# Mutations at the interface of a minibinder and a Streptomyces PAS domain-containing protein

The target is a PAS domain-containing protein from Streptomyces.

Target sequence: MTADIDVTAFFDATPSPYLVLDADLVIRYVNAAYLTATGRTRKDLVGRHFFDALPQNPGALDDAQRSPKASLLRVLDTGEADTLVLQRYDISAPDQPGAFEERWWSNIHTPLPGPDGAVQWIVQRAEDVTAFVQARRARELASELTEREEGMASELYVRAREVYRLNEELRQAHARERRSPSPCRQPCSPRLTWTGTATPSPCATCRRPHH

Starting minibinder: MTNLEKAKEIAREIIDNFSTEQAIALFVKVDSPHYGIADKENAVKSAREMLARMNGLEEEDIEEIMELIESLSLDEIKELFESAMEMAKEKIAQ

Backbone model:
Amino acid sequence: MTADIDVTAFFDATPSPYLVLDADLVIRYVNAAYLTATGRTRKDLVGRHFFDALPQNPGALDDAQRSPKASLLRVLDTGEADTLVLQRYDISAPDQPGAFEERWWSNIHTPLPGPDGAVQWIVQRAEDVTAFVQARRARELASELTEREEGMASELYVRAREVYRLNEELRQAHARERRSPSPCRQPCSPRLTWTGTATPSPCATCRRPHH
Amino acid sequence: MTNLEKAKEIAREIIDNFSTEQAIALFVKVDSPHYGIADKENAVKSAREMLARMNGLEEEDIEEIMELIESLSLDEIKELFESAMEMAKEKIAQ
Repeated sequence: MTADIDVTAFFDATPSPYLVLDADLVIRYVNAAYLTATGRTRKDLVGRHFFDALPQNPGALDDAQRSPKASLLRVLDTGEADTLVLQRYDISAPDQPGAFEERWWSNIHTPLPGPDGAVQWIVQRAEDVTAFVQARRARELASELTEREEGMASELYVRAREVYRLNEELRQAHARERRSPSPCRQPCSPRLTWTGTATPSPCATCRRPHH
Repeated sequence: MTNLEKAKEIAREIIDNFSTEQAIALFVKVDSPHYGIADKENAVKSAREMLARMNGLEEEDIEEIMELIESLSLDEIKELFESAMEMAKEKIAQ
């Protein structure tokens, strides 16, 4: 039984922003969600080096180790996926290159090896989390919440970030295990899970067999 | 042969004919956090939508494959999707 797919239709069926780089960090594919999130057309991006097509705001440089460039270079060097949580990378409109808008991202860079085993492709999933950052700032500035409500909101933010990070680490660990015998996977934990019990969850089973 | 094994064989036959770009697109689709594997009903719907976007499958082929998938438990469907992602990675690495 044979089939093929329309690559563009497949990529565009997901609402998450995705971009694919080659080993020289040239953009080879983007989906519609990525175009919307960045305000770019496919022509603005495809065939260009990532940092030429989406230049960094020189007025908002972050720690070099937390930069998207450092992350991509680590992926090329190690062949392992890399996650940048709450990474600032401002976007300008193509017709107003100096007019950057503040943007925050949760990025995952996932390597795909080619025939020689070296990284040939990097898939970037880029979730725009700017609204989360701005909502947090608005609550802090307003100071209208009760002390209990502020404590709960802060704890929920920390826990949500921790659950997100742990979920990504689990996903990456499962990918590494899939290079060996394939365990049954059940990535079904919500972002916040029960506390204090070591239920072997499925998730109803994450089971697997687990353990 | 189990129904899971039959479904995996069909997936491999399809993916083995993909270009590198098509294999990457499949990988991205299944990797997305919005891919619906939260329960069996959503997993079945997601699989049908994926097959319906493939060229070269007639409606009868799709229904035959979906009969296999609907016979699987949710855990088996997750294993099928994980296997398809691995097959796509193997194809890319060829």

All structures and effects described here are computed, and none is confirmed by experiment.

## Binder helices 2 and 5

The mutation p.Ala25Phe replaces a helix 2 alanine that rests against target Val7, Phe10 and Phe11. The predicted binding outlook is strongly negative relative to the starting design, which remains the baseline. No reliable complex emerges, probably because a site that fits a methyl group cannot hold a phenyl ring.

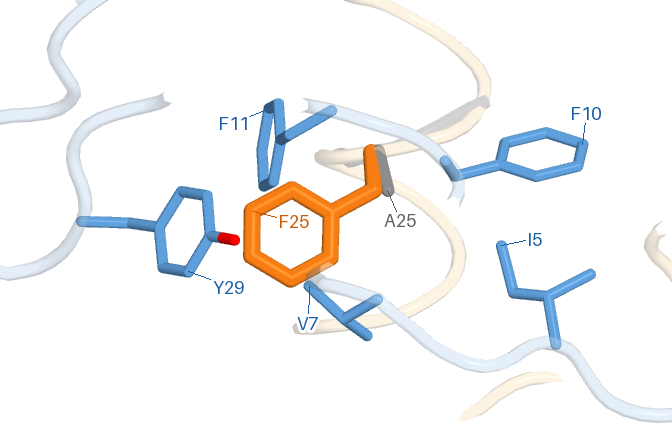
The p.Ala25Phe variant is overlaid on the earlier pose, with the old side chain gray, the new one orange, and target Val7, Phe10 and Phe11 blue. In every panel, a dashed line is a polar contact in that particular model; some don't hold up in repeat predictions, and the text doesn't count them.

In helix 5, p.Ile92Thr alters a residue lying against target Leu112. Following this mutation, the binder is predicted to bind more strongly, and the variant becomes the baseline. Binder Thr92 hydrogen-bonds to the backbone of target Pro113, and binder Ala93 settles against that proline. A compact side chain with a hydroxyl appears to suit this accessible backbone.

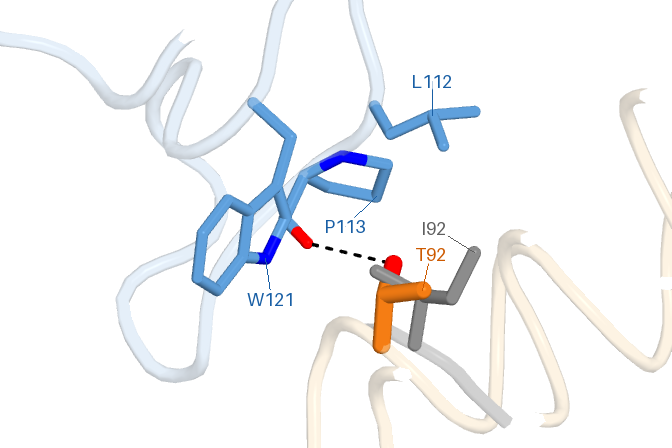
The p.Ile92Thr site is shown with target Leu112, Pro113 and Trp121.

## The target's N-terminal segment and adjoining helix

The loop mutations p.Met54Leu and p.Leu57Asn come together. Binder Met54 contacts target Ala3, Ile5 and Phe10, while binder Leu57 contacts target Met1 and Ala3. The pair's predicted affinity trails the baseline's by a wide margin. In a shifted pose, the new leucine retains only target Ile5 and the asparagine grazes target Met1. Lost nonpolar coverage is a plausible cause, though neither mutation is isolated.

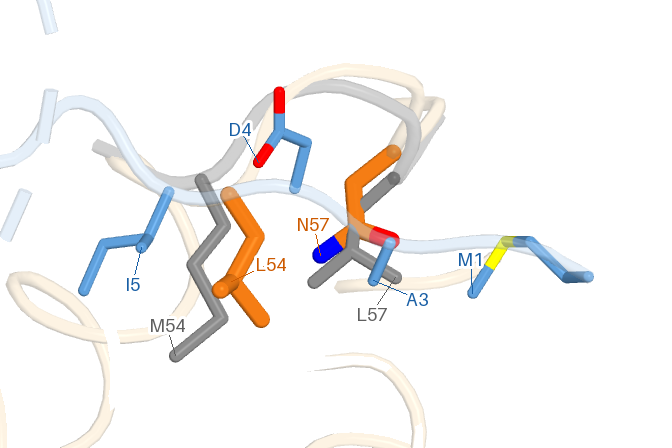
Mutations p.Met54Leu and p.Leu57Asn appear with target Met1, Ala3, Asp4 and Ile5, the old binder overlaid on the new pose.

In the same loop, p.Gly56Ser replaces a glycine that only brushes target Thr2. In the modelled complex, this is an affinity-reducing change. The serine hydrogen-bonds to the backbone of target Thr2, Ala3 and Asp4, but the binder moves, and its Phe18, Leu57 and Asp61 lose contacts. The new bonds apparently fail to repay the disturbed packing.

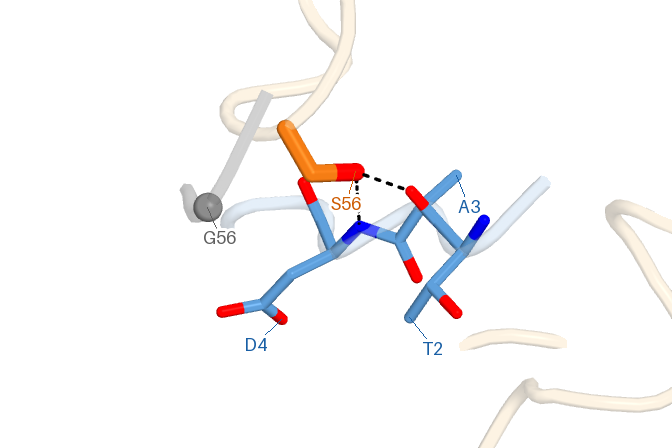
The p.Gly56Ser site is shown with target Thr2, Ala3 and Asp4.

The next variant combines p.Ile10Tyr, in helix 1 at the fringe of target Met1, with p.Ala25Leu, facing target Val7 and Phe11. Here the mutations sharply lower predicted binding. The tyrosine finds no stable partner, and the leucine keeps the alanine's contacts in a displaced pose. Crowding at binder position 25 would agree with the phenylalanine result, although the tyrosine may contribute.

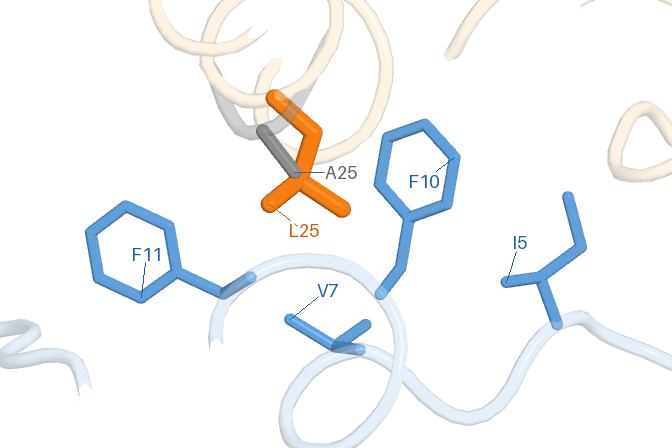
The p.Ala25Leu site is shown with target Ile5, Val7, Phe10 and Phe11.

Another pair joins p.Ile14Asn, at a helix 1 residue skimming target Met1 and Ala3, with p.Ile37Leu, at a loop residue without persistent target contact. Computed binding falls far below the baseline's. The binder cannot be placed reliably, so contacts offer no explanation, but a polar residue at its position 14 may upset nonpolar packing.

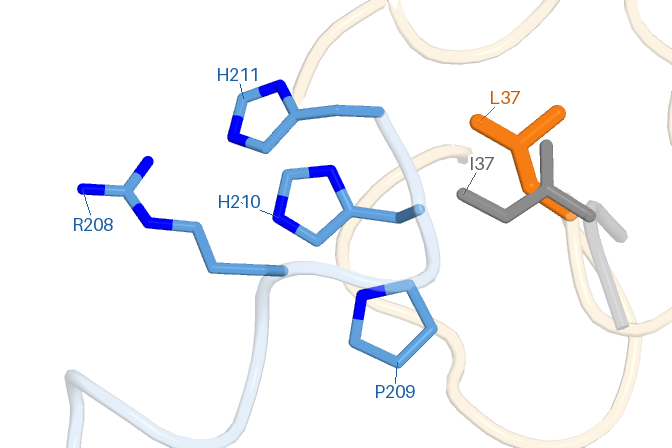
The p.Ile37Leu site is overlaid on the earlier pose near target Arg208, Pro209, His210 and His211.

The mutation p.Phe18His changes a loop residue that leans on target Asp4 and Ile5. The predicted outlook for binding is very poor. No dependable binding mode is found, suggesting that the smaller, more polar ring is an inadequate partner for target Ile5.

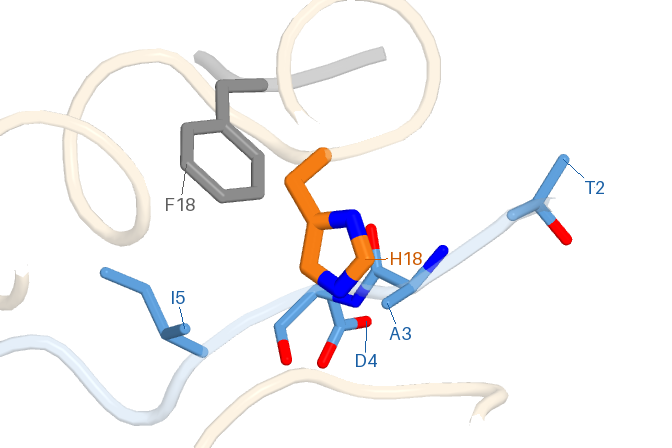
The p.Phe18His variant is overlaid on the earlier pose beside target Thr2, Ala3, Asp4 and Ile5.

## The flanks of the interface

With p.Thr92Trp, the binder exchanges the threonine bonded to the backbone of target Pro113. It is then expected to bind more weakly. The tryptophan keeps that bond and adds contacts with target Leu112 and Trp121, but binder Lys89 leaves target Leu112 and binder Ala93 slides off target Pro113. Its bulk probably pushes helix 5 into a less favorable position.

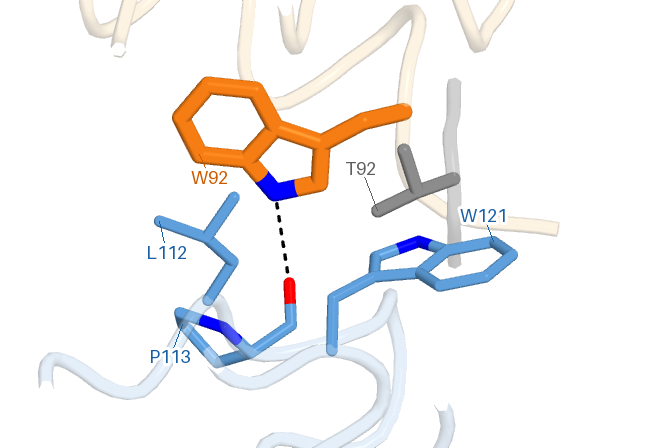
The p.Thr92Trp site is shown with target Leu112, Pro113 and Trp121.

The mutations p.Glu13Tyr and p.Leu26Met are made jointly. Binder Glu13, in helix 1, touches target Met1 and hydrogen-bonds to its backbone, while binder Leu26, in helix 2, just reaches target Ile5 and Phe10. The resulting predicted affinity lags far behind the baseline's. No trustworthy pose forms, and losing the glutamate's hold on the target's N-terminus is only one possible cause.

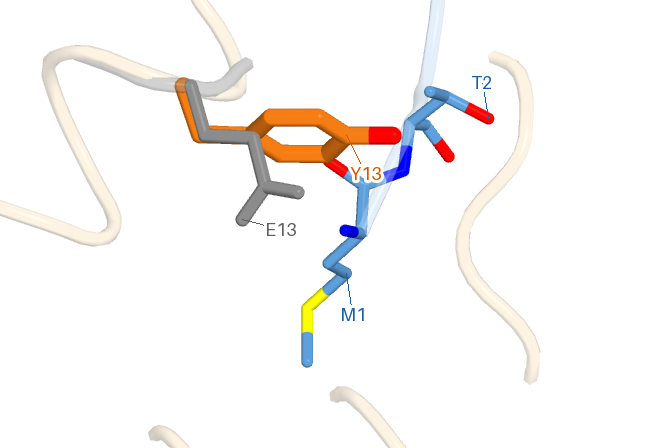
The p.Glu13Tyr site is overlaid on the earlier pose beside target Met1 and Thr2.

The mutation p.Ile14Trp enlarges the residue that lightly meets target Met1 and Ala3. In the modelled complex, it is roughly affinity-neutral and is not retained. The tryptophan lies against target Thr2 and Ala3 and bonds to the backbone of target Met1, while binder Glu13 loses its bond there. Gain and loss may cancel.

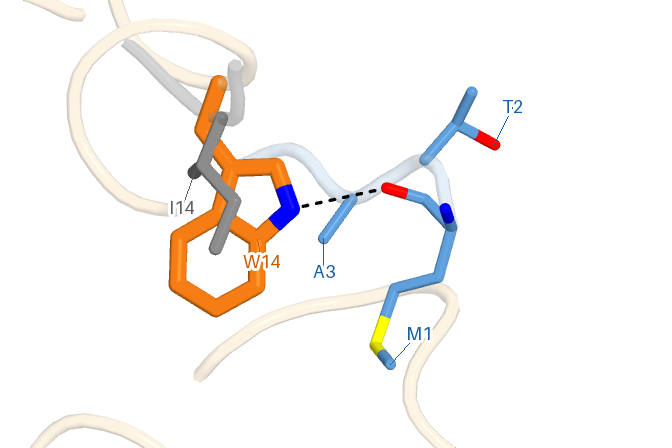
Mutation p.Ile14Trp appears with target Met1, Thr2 and Ala3, the old binder overlaid on the new pose.

At the binder's C-terminus, p.Gln94Met replaces a residue in marginal contact with target Pro115. Here predicted binding holds about steady, and the baseline stands. The methionine is equally peripheral, which likely explains the indifference.

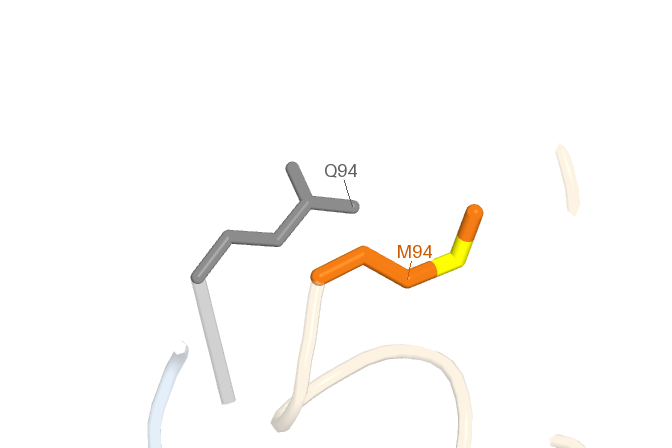
The p.Gln94Met site is shown, with no target residue near enough to draw.

In helix 3, p.Arg53Leu replaces an arginine lying across target Phe10 and Ala13. Predicted binding resembles that of the baseline, which is kept. The leucine reaches only target Phe10, which binder Leu26 now also contacts. The positive charge therefore seems dispensable.

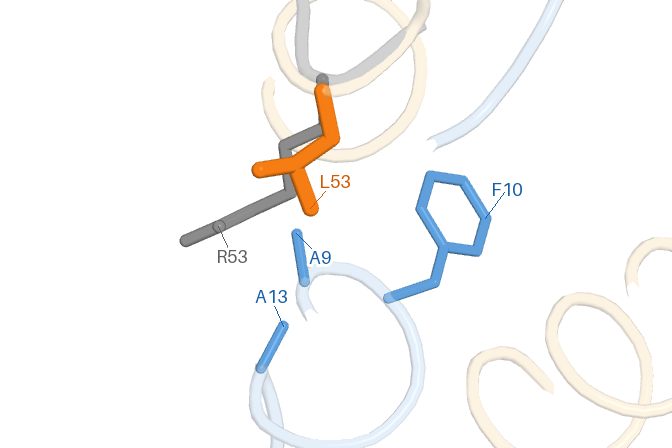
The p.Arg53Leu site is shown with target Ala9, Phe10 and Ala13.

## Binder helix 2 and the surrounding loops

The mutation p.Ile24Lys alters a helix 2 residue seated on Val20, Leu112 and Trp121 of the target's sheet. The computed binding outlook is strongly unfavorable. No credible complex is obtained, presumably because burying a charge in this hydrophobic patch is costly.

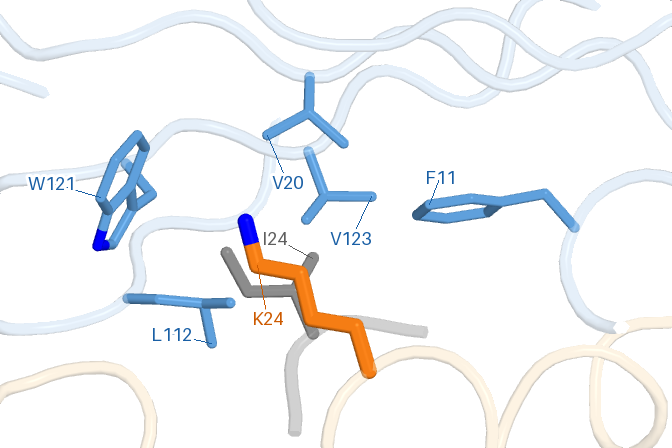
The p.Ile24Lys variant is overlaid on the earlier pose among target Phe11, Val20, Leu112, Trp121 and Val123.

The same sheet-facing residue changes in p.Ile24Met, paired with p.Ile37Met at the loop position lacking a regular target partner. Following these mutations, the binder is predicted to bind more weakly. Binder Met24 trades target Trp121 for target Tyr29, binder Ala25 loses target Phe11, and binder Met37 stays unengaged. Branched isoleucine may fit the patch better, but the two effects cannot be separated.

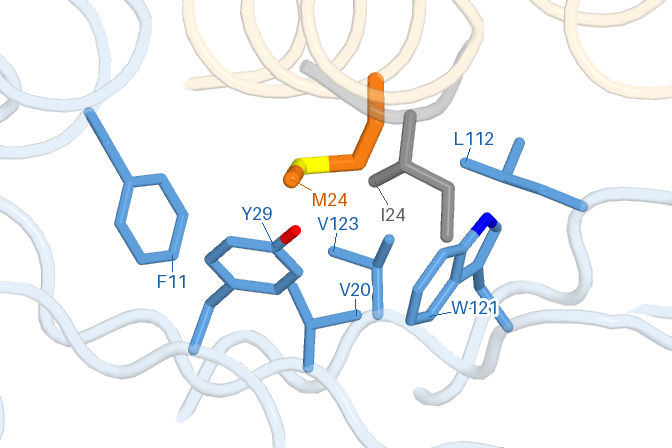
The p.Ile24Met site is shown with target Val20, Tyr29, Leu112 and Trp121.

The pair p.Phe18Met and p.Met54Ser changes two loop residues that share target Ile5. The first also touches target Asp4, and the second target Ala3 and Phe10. Expected affinity trails the baseline's. The new methionine keeps target Ile5, but the serine scarcely engages, and binder Glu13, Gln22 and Asn55 lose hydrogen bonds. Thinner packing plausibly loosens the target's N-terminal segment.

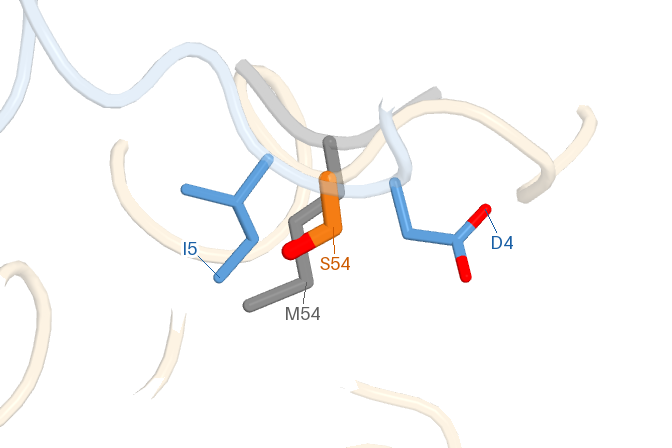
Mutation p.Met54Ser appears with target Asp4 and Ile5, the old binder overlaid on the new pose.

The mutation p.Val30His affects a helix 2 residue with no lasting target contact. It is predicted to be an affinity-reducing change. The histidine also stays clear of the target, yet the pose moves and binder Ser32 loses its hydrogen bond to target Thr14. Direct contacts do not explain the result, so the effect may be indirect.

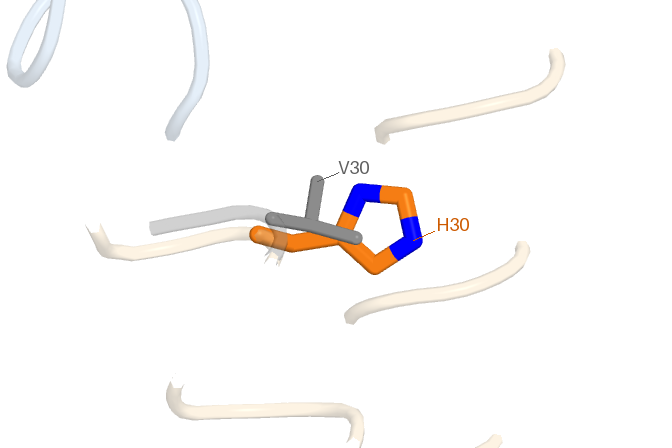
Mutation p.Val30His appears with the old binder overlaid on the new pose and no target residue in drawing range.

The mutation p.Gln22Ala shortens a helix 2 residue that contacts target Ile5 and Val7 and hydrogen-bonds to the backbone of the former. Here predicted binding drops steeply. The binder has no well-defined placement, suggesting that the glutamine's amide helps anchor the target's N-terminal segment.

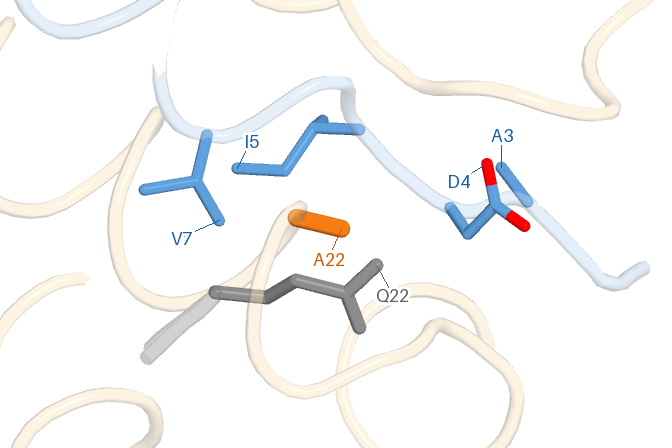
The p.Gln22Ala variant is overlaid on the earlier pose beside target Ala3, Asp4, Ile5 and Val7.

The mutation p.Lys29Leu, at a helix 2 residue against target Phe10 and Ala13, accompanies p.Tyr35His, at a loop residue without sustained target contact. Predicted binding surpasses the baseline's, and both are carried forward. The leucine keeps the lysine's partners and the histidine remains unengaged. As the pose adjusts, binder Gln22 gains a hydrogen bond to target Asp4 and binder Asn55 loses one. Leucine may better match its nonpolar neighbors, although neither mutation can be credited alone.

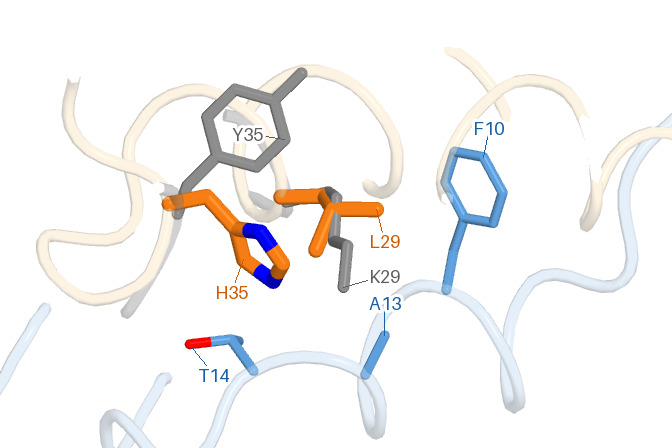
Mutations p.Lys29Leu and p.Tyr35His appear with target Phe10, Ala13 and Thr14, the old binder overlaid on the new pose.

## The interface as a whole

The best design carries p.Lys29Leu, p.Tyr35His and p.Ile92Thr. Its interface is modelled with confidence, and its predicted binding is far better than the starting design's.

Final sequence: MTNLEKAKEIAREIIDNFSTEQAIALFVLVDSPHHGIADKENAVKSAREMLARMNGLEEEDIEEIMELIESLSLDEIKELFESAMEMAKEKTAQ

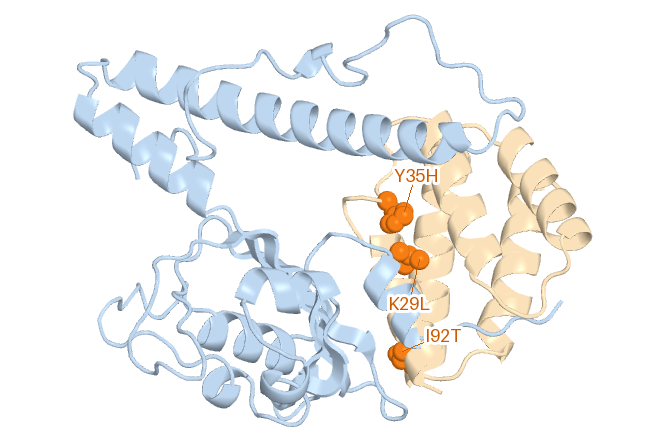
The final complex shows the target in pale blue, the binder in pale orange, and side chains that differ from the start as orange spheres.

The predictions favor a binder whose helix 2 presents a closely fitted nonpolar face. Its Ile24, Phe27 and Val28 cover the target's sheet, while a small Ala25 and, tentatively, a nonpolar Leu29 meet the target's helix. Hydrophobic binder residues Phe18, Met54 and Leu57 enclose the target's N-terminal segment.

Polar side chains are favored where they reach target backbone without displacing the binder, as with binder Gln22 at target Ile5, binder Thr92 at target Pro113, and possibly binder Glu13 at target Met1. Binder positions 14, 53 and 94 each tolerate a different nonpolar residue without gain.

The predictions disfavor bulk at binder positions 25 and 92, lysine at 24, histidine at 18 or 30, serine at 56 and truncation of Gln22. Added contacts seem to offer little when they cost the packing already in place.